# Designing a nanobody against an ant DnaJ-like protein

Our target was DnaJ-like protein subfamily B member 6, from Formicidae.

Target sequence: MVDYYKVLEVQRTATSGDIKKAYRKLALKWHPDKNPDNLEEANKKFKEISEAYEVLSDGECSDLSIIC

Starting nanobody (both chains numbered sequentially): QVQLQESGGGLVQPGGSLRLSCAASGLTSSTLAMGWFRQAPGKEREFVAMIQLIIGSTDYADSVKGRFTISRDNGKNTVYLQMDSLKPEDTAVYYCAASKRASYKMRLPSDYASWGQGTQVTVSS

Here is the predicted structure of the unmutated complex.
């Protein structure tokens, strides 16, 4: 079972703004321009954080009125 | 579902410019990439340009690099394609596309889940 909050390195109480900032930070970190010697692993990480963002941004699980 | 609406197409002379817009609506909070494809009569749908919405990275087909610029509106899921130095070979229906996923290369139609209806661009010689 994947913990998408851990993938994005945010707390379960993270707001949608927090999740977006976390995605931006990690996507830039693992961008191929920053990882020319490790493109295969960087691409895998990029896909992992992209999936986490899709799940967390779509479901609103981090809203303080709803605990996920 | 994300809904996409293109605008800005039309008729222009060679050397002219056009600006296409693509407005995304619906469940847009998880959209990570938007792009433009084009299809000329008798040809396959061809990649033109794409932008990763959160990080701003762009990619262009070699045939349009230096002439076309993709950009986005701040705070909105609206993407623009500025087309300069237009040529008769640029004549096509231009389609906007969107994806909830991002990767290093997103040049295939299968990389995109949502599509607009298309807007005609005609460069008359």
């Amino acid at each position: 079972m994947v913990d998408y909050y851990k993938v994005l390195e945010v707390q379960r109480t993270a707001t949608s703004g927090d999740i977006k900032k976390a995605y931006r930070k990690l996507a830039l970190k693992w961008h191929p321009d920053k990882n020319p010697d490790n493109l295969e692993e960087a691409n895998k990480k990029f896909k992992e954080i992209s999936e986490a963002y899709e799940v967390l941004s779509d479901g609103e699980c981090s809203d303080l009125s709803i605990i996920c | 579902q994300v809904q996409l609406q293109e605008s800005g197409g039309g008729l222009v002379q060679p050397g002219g410019s056009l600006r296409l817009s693509c407005a995304a609506s619906g469940l847009t909070s998880s959209t990570l990439a938007m792009g433009w494809f084009r299809q000329a009569p008798g040809k396959e749908r061809e990649f033109v340009a794409m932008i990763q919405l959160i990080i701003g990275s762009t990619d262009y087909a070699d045939s349009v690099k230096g002439r076309f610029t993709i950009s986005r509106d701040n705070g909105k899921n609206t993407v623009y394609l500025q087309m300069d130095s237009l040529k008769p070979e640029d004549t096509a229906v231009y389609y906007c596309a969107a994806s909830k996923r991002a990767s290093y290369k997103m040049r295939l139609p299968s990389d995109y889940a949502s599509w607009g209806q298309g807007t005609q661009v005609t460069v008359s010689s």

Every structure and outcome here was computed, and none was measured in an experiment.

## 1. S29R and R101K

We began with the starting nanobody as the baseline, our name for the best design so far. Its Ser29, in CDR1, made backbone-mediated hydrogen bonds with target Tyr53 and Ser57. Its Arg101, in CDR3, lay against target Glu51 and formed a salt bridge with Glu54.

With S29R and R101K, predicted affinity held level, and the baseline stayed. The nanobody shifted, Arg29 reached target Ser16 and Ser57, and Lys101 found no lasting partner. Either that salt bridge mattered little or new contacts made up for it.

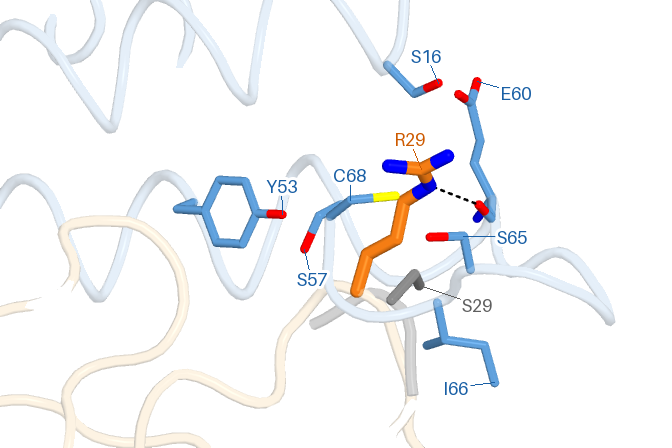
S29R, with the old side chain in gray, the new one in orange, and target residues including Ser16, Tyr53 and Ser57 in blue. In every panel, a dashed line is a polar contact in that particular model; only those that persist from model to model count as bonds in the text.

## 2. Q52R and S57I

Next came CDR2, where Gln52 rested on target Phe46 and the binder's Ser57 hydrogen-bonded to target His31.

Q52R and S57I left predicted affinity about where it was, and neither was kept. Arg52 still met Phe46, while Ile57 lay against target Leu28 and His31, apparently an even trade of hydrogen bonding for nonpolar contact.

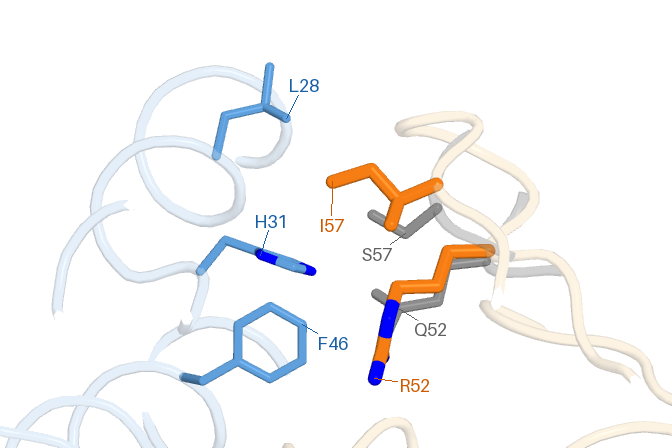
S57I and Q52R with target Leu28, His31 and Phe46.

## 3. A102S and Y104R

In CDR3, the backbone of Ala102 hydrogen-bonded to target Ser50, and the ring of Tyr104 sat against target His31, Pro32 and Asn43.

Predicted affinity fell with A102S and Y104R, so the baseline stood. The complex could not be modelled reliably. Exchanging a ring for a flexible, charged chain may have been costly, but we could not separate the mutations.

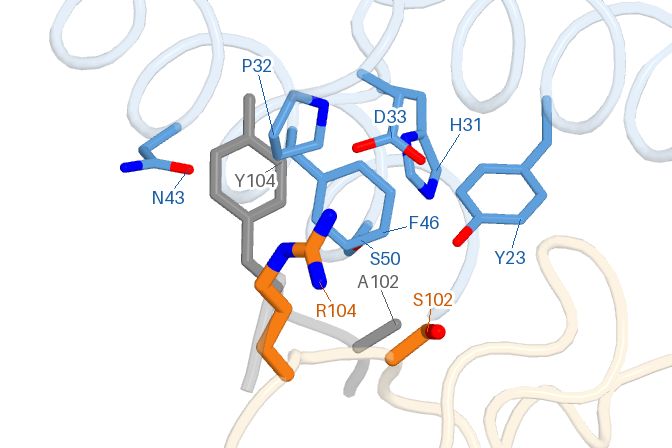
Y104R and A102S near target His31, Pro32, Asn43 and Ser50.

## 4. I54K and Y104L

The binder's Ile54 nestled among target Lys20, Tyr23, Arg24 and Tyr53. I54K was paired with Y104L, which removed the ring beside target Pro32.

The result was a predicted loss, and we dropped both. No dependable binding arrangement emerged. A lysine beside the target's Lys20 and Arg24 would invite repulsion, and leucine lacks tyrosine's flat face.

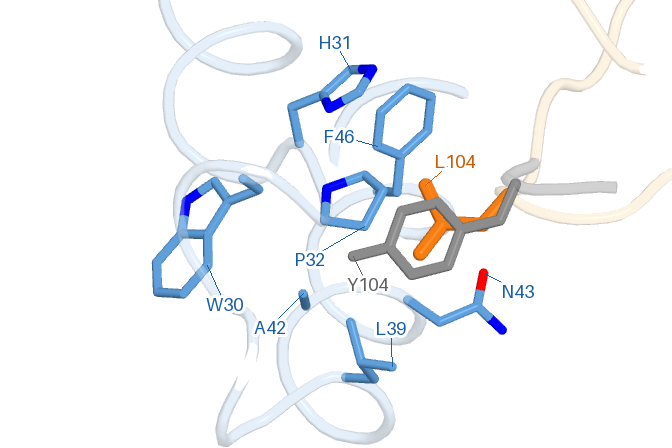
Y104L near target His31, Pro32, Asn43 and Phe46.

## 5. S30R and Y104F

Ser30, in CDR1, only grazed target Tyr53, Glu54, Ser57 and Asp58. S30R came with Y104F, which took the hydroxyl off the ring touching target His31, Pro32 and Asn43.

Predicted affinity was essentially unchanged, as was the baseline. Arg30 formed a salt bridge with Asp58, and Phe104 held on to Pro32 and Asn43. This suggested that the ring mattered more than its hydroxyl.

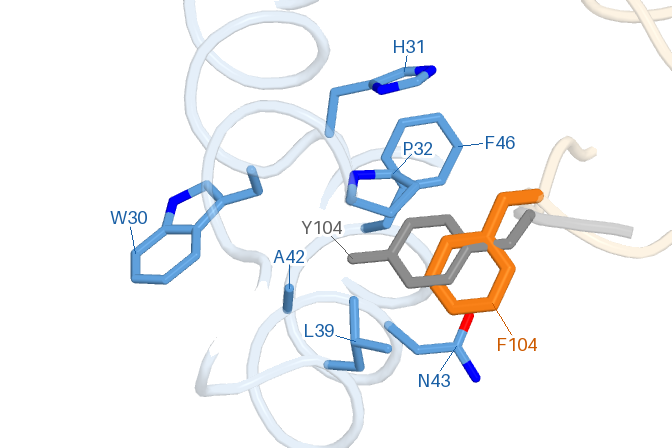
Y104F with target His31, Pro32, Asn43 and Phe46.

## 6. Q52R and K100R

Lys100, in CDR3, leaned on target Glu54 and formed a salt bridge with Asp58. K100R was combined with Q52R, beside target Phe46.

There was neither a predicted gain nor a loss, and we kept the baseline. Both arginines reproduced the earlier contacts, so either positive side chain seemed to suit the acidic patch facing position 100.

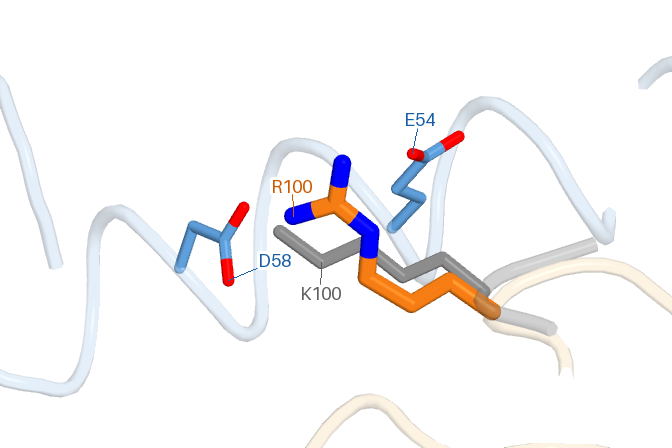
K100R with target Glu54 and Asp58.

## 7. S30Y and I55L

Ile55, in CDR2, fitted against target Arg24, Ala27, Leu28 and Phe46. I55L moved its branch point, while S30Y enlarged a residue that just brushed the target around Glu54.

Predicted affinity fell, and the pair was discarded. The nanobody's placement became uncertain, leaving no contacts to explain the result. Isoleucine's shape might have mattered, or the tyrosine might have crowded the interface.

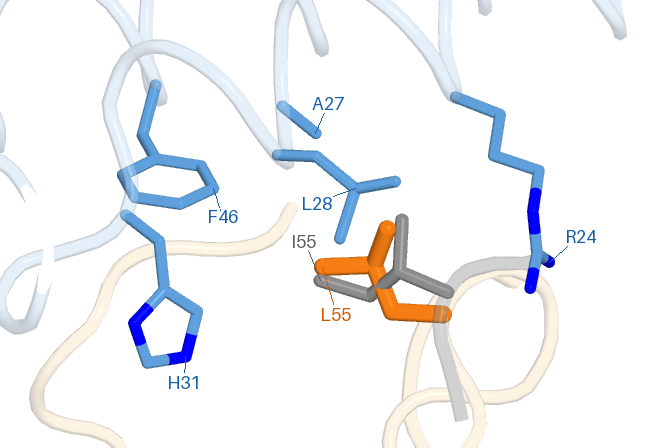
I55L near target Arg24, Ala27, Leu28 and Phe46.

## 8. Q52V and Y104N

Q52V shortened the binder's side chain on target Phe46, and Y104N put a small amide in place of the ring on target Pro32.

This brought a predicted loss, so the baseline remained. Although no trustworthy complex was obtained, we could see a pattern: each design so far without an aromatic residue at 104 had fared worse.

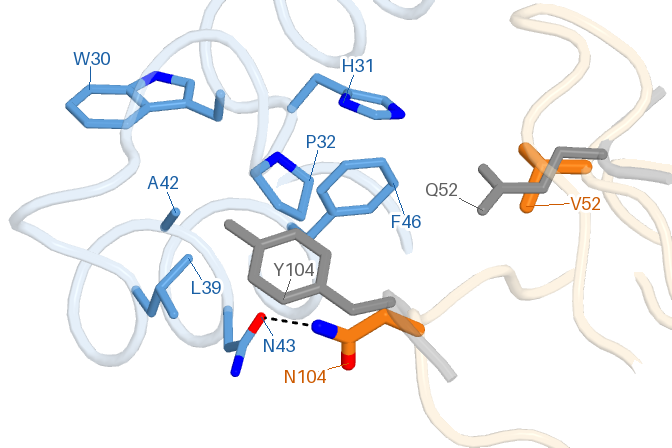
Y104N and Q52V near target His31, Pro32, Asn43 and Phe46.

## 9. I54Q and R101Y

I54Q made the binder's contact with target Tyr23 and Tyr53 polar, and R101Y removed its salt bridge to target Glu54.

Predicted affinity fell, and we retained neither. The binding mode was unresolved. Since design 1 had tolerated losing that bridge, suspicion leaned toward the glutamine, though tyrosine's bulk could also have interfered.

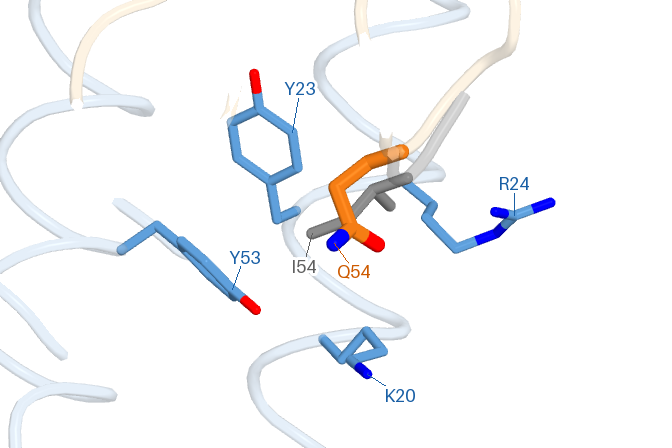
I54Q near target Lys20, Tyr23, Arg24 and Tyr53.

## 10. L32F and Y104W

Leu32, in CDR1, touched target Tyr23, Ser50 and Tyr53. L32F enlarged it, and Y104W enlarged the ring against target His31, Pro32 and Asn43.

Predicted affinity rose, and this became the baseline. As the nanobody shifted, Phe32 kept leucine's partners, while Trp104 spread across target Ala27, Trp30, His31, Pro32 and Phe46 and hydrogen-bonded to the Trp30 backbone. The binder's Ser30 also gained a hydrogen bond to target Glu54. The broad indole probably covered this largely nonpolar patch better, although Phe32 may have shared the credit.

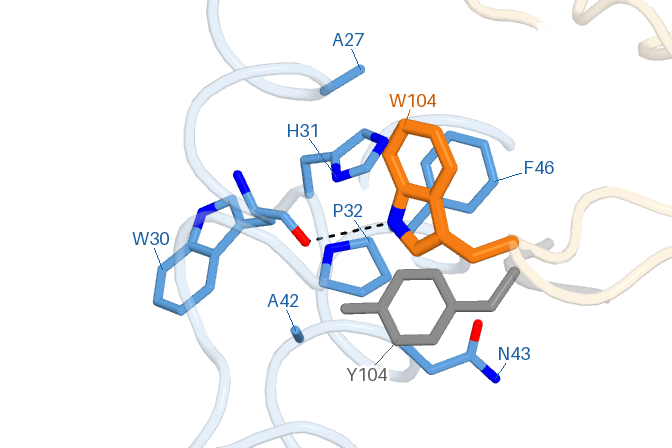
Y104W with target Ala27, Trp30, His31, Pro32, Asn43 and Phe46.

## 11. S29T and L53Q

The binder's Ser29 now hydrogen-bonded to the backbone of target Glu54, while Leu53, in CDR2, had no persistent target contact.

S29T with L53Q gave a predicted loss and was set aside. Thr29 touched target Ser57 but lacked the hydrogen bond, and Gln53 found no partner. The missing bond could have been responsible, as could a change in how CDR2 was supported.

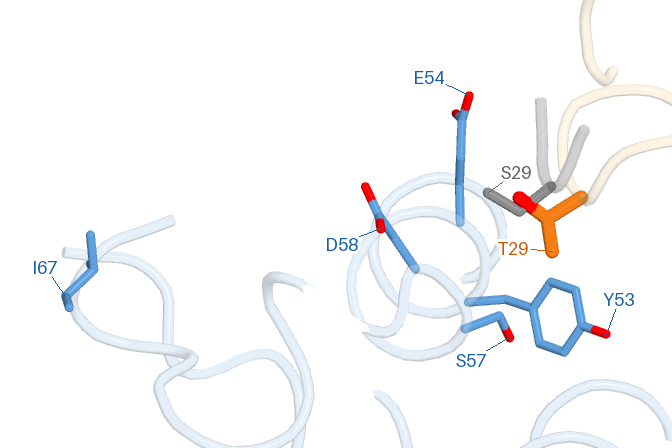
S29T with target Tyr53, Glu54, Ser57 and Asp58.

## 12. I54L and W104V

I54L rearranged the binder's side chain against target Tyr23 and Tyr53. W104V shrank the residue spanning target Ala27, Trp30, His31, Pro32 and Phe46.

Predicted affinity fell sharply, and the baseline held. Leu54 preserved isoleucine's contacts, but Val104 reached only Pro32 and Phe46, without tryptophan's hydrogen bonds. Losing the indole was therefore the likelier cause.

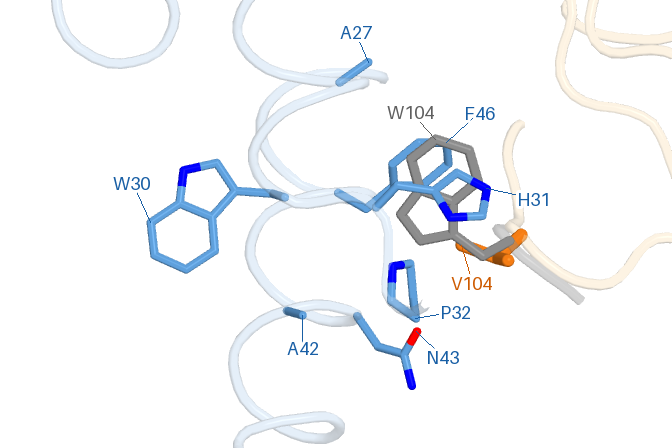
W104V with target Ala27, Trp30, His31, Pro32 and Phe46.

## 13. Q52L and K105Y

By now the binder's Gln52 scarcely reached target Phe46, and Lys105, in CDR3, made no regular contact.

Q52L and K105Y produced a predicted gain, and both entered the baseline. Leu52 settled on Phe46, and Tyr105 on target Pro32. The nanobody moved, costing Trp104 its hydrogen bonds to target Trp30 and Asn43. The added nonpolar contact, including a favorable ring-on-proline pairing, plausibly outweighed that.

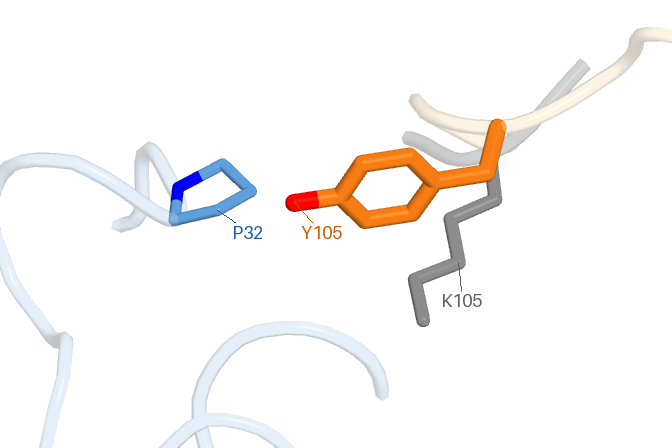
K105Y with target Pro32.

## 14. I54H and I55W

In CDR2, Ile54 lay against target Lys20, Tyr23 and Tyr53, and Ile55 against Tyr23, Ala27 and Phe46. I54H and I55W put rings at both positions.

The predicted loss was large, and both isoleucines stayed. No convincing complex formed in the modelling. Perhaps these sites against the target's helices had too little room for rings.

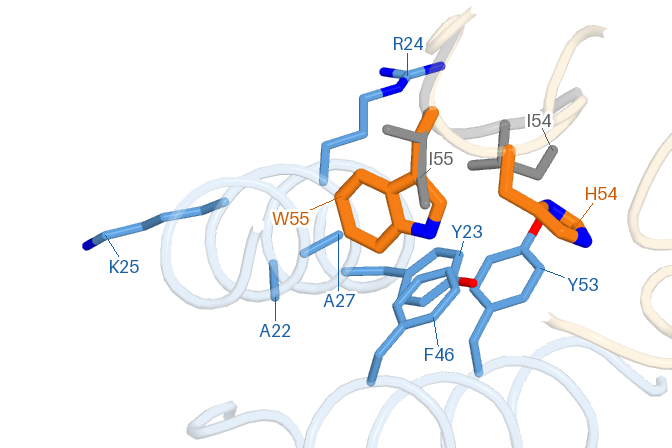
I55W and I54H, overlaid on the baseline's pose, near target Tyr23, Arg24, Ala27, Phe46 and Tyr53.

## 15. S57K and S103L

The binder's Ser57 made only glancing contact with target His31, as did Ser103, in CDR3, with target Phe46.

With S57K and S103L, predicted affinity rose, giving us a new baseline. Lys57 stretched along target Leu28 and His31 and formed a salt bridge with Asp33, whereas Leu103 merely skimmed Phe46 and Lys47. Isoleucine had reached Leu28 and His31 in design 2 without benefit, which pointed toward lysine's charge, though no design isolated it.

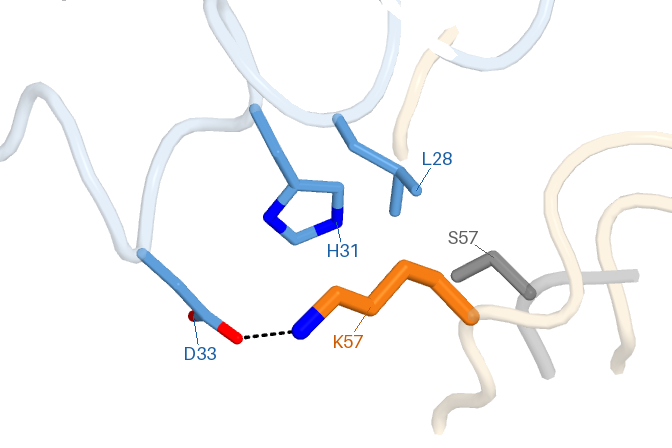
S57K with target Leu28, His31 and Asp33.

## 16. T28S and F32E

In CDR1, Thr28 had no stable partner, and Phe32 rested on target Tyr23 and Ser50.

Predicted affinity fell steeply under T28S and F32E, and neither survived. The nanobody shifted, with Ser28 hydrogen-bonding to target Asp58 and Glu32 to Tyr23, while the binder's Ser30 lost its bond to target Glu54. The new bonds probably could not repay the cost of putting a charge where leucine and phenylalanine had both fitted.

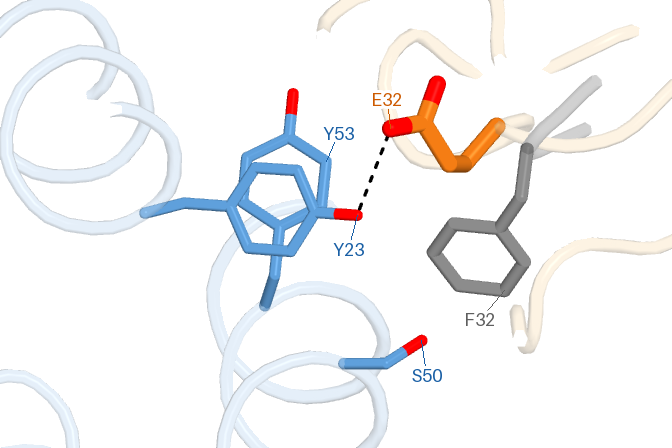
F32E with target Tyr23, Ser50 and Tyr53.

## 17. K57T and A102W

K57T shortened the binder's side chain bridging to target Asp33. A102W enlarged a residue that only lightly touched target Phe46, Lys47 and Ser50.

We saw a predicted loss and stayed with the baseline. Trp102 covered target Lys47, Ser50, Glu51 and Glu54, but Thr57 lost the salt bridge, and the binder's Phe32 left target Tyr23 and Ser50. Extra contact on a polar surface apparently did not compensate.

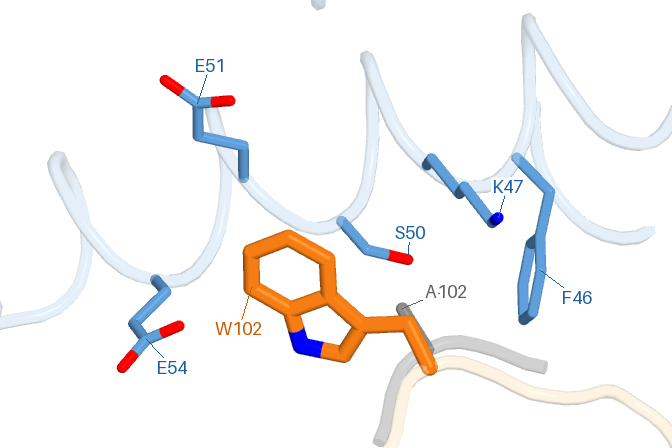
A102W with target Lys47, Ser50, Glu51 and Glu54.

## 18. I54D and K57E

I54D and K57E placed acids in CDR2, where Ile54 had touched target Lys20, Tyr23 and Tyr53, and Lys57 had paired with target Asp33.

A large predicted loss followed, and both were rejected. Asp54 gained a salt bridge to Lys20 and a hydrogen bond to Tyr53 but left Tyr23. Glu57 stayed on target Leu28 and His31 without the Asp33 bridge. Lost nonpolar contact and repulsion from Asp33 likely outweighed the new bonds.

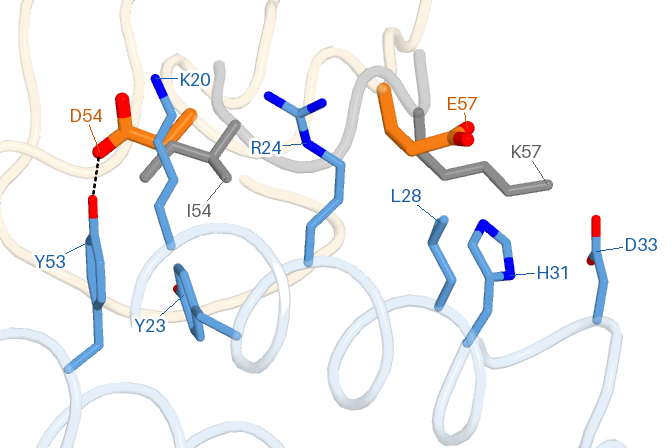
I54D and K57E with target Lys20, Tyr23, His31, Asp33 and Tyr53.

## 19. T28V and Y105G

T28V altered a CDR1 residue with no consistent target contact, and Y105G removed the binder's ring on target Pro32.

Predicted affinity fell a long way, and the baseline stood. The nanobody could not be placed with confidence. Glycine was the more natural suspect, since it both removed a contact and could loosen the loop beside Trp104.

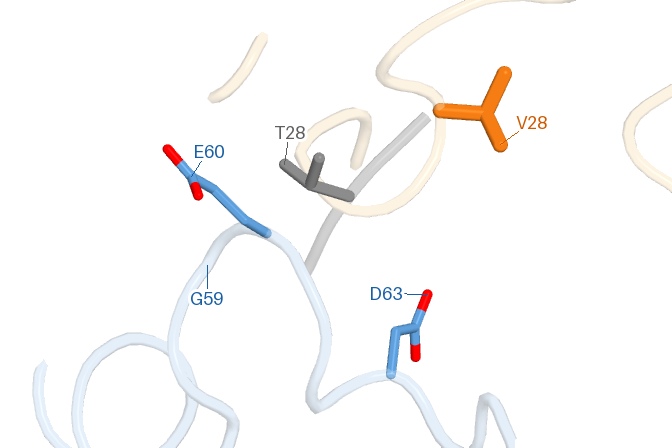
T28V, overlaid on the baseline's pose, near target Gly59, Glu60 and Asp63.

## What the predictions favored

Design 15 was the best overall, carrying L32F, Q52L, S57K, S103L, Y104W and K105Y. Its predicted affinity was far above the starting nanobody's, with moderate confidence in the modelled interface.

Final sequence: QVQLQESGGGLVQPGGSLRLSCAASGLTSSTFAMGWFRQAPGKEREFVAMILLIIGKTDYADSVKGRFTISRDNGKNTVYLQMDSLKPEDTAVYYCAASKRALWYMRLPSDYASWGQGTQVTVSS

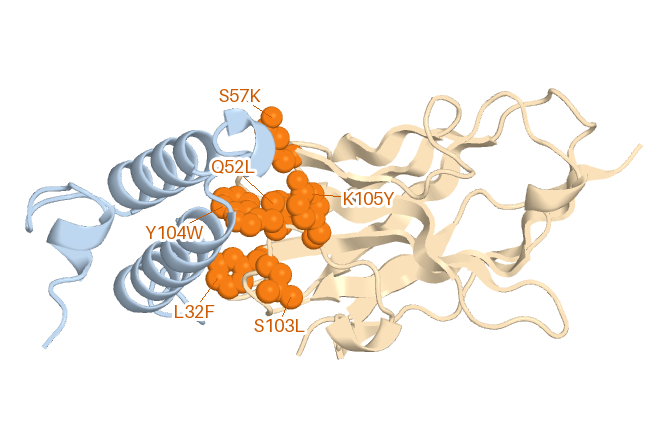
The final complex, with the target in pale blue, the binder in pale orange, and side chains that differ from the start as orange spheres.

Because mutations came in pairs, individual preferences remained inferences. The predictions favored a large aromatic at binder position 104, ideally tryptophan, covering the target from Ala27 and Trp30 through Pro32 to Asn43 and Phe46, with Tyr105 also on Pro32. They favored isoleucines at binder positions 54 and 55, against target Tyr23 and its neighbors, and a nonpolar residue such as phenylalanine at 32. Around those, they favored Lys57 reaching target Asp33, and the binder's small Ser29 and Ser30 beside target Tyr53 and Glu54.

The predictions argued against non-aromatic residues at binder position 104, glycine at 105, acids at 32 or 57, and replacing either isoleucine, especially with something polar or bulky. Added salt bridges and hydrogen bonds did not rescue designs that gave up nonpolar contact at the center of the interface.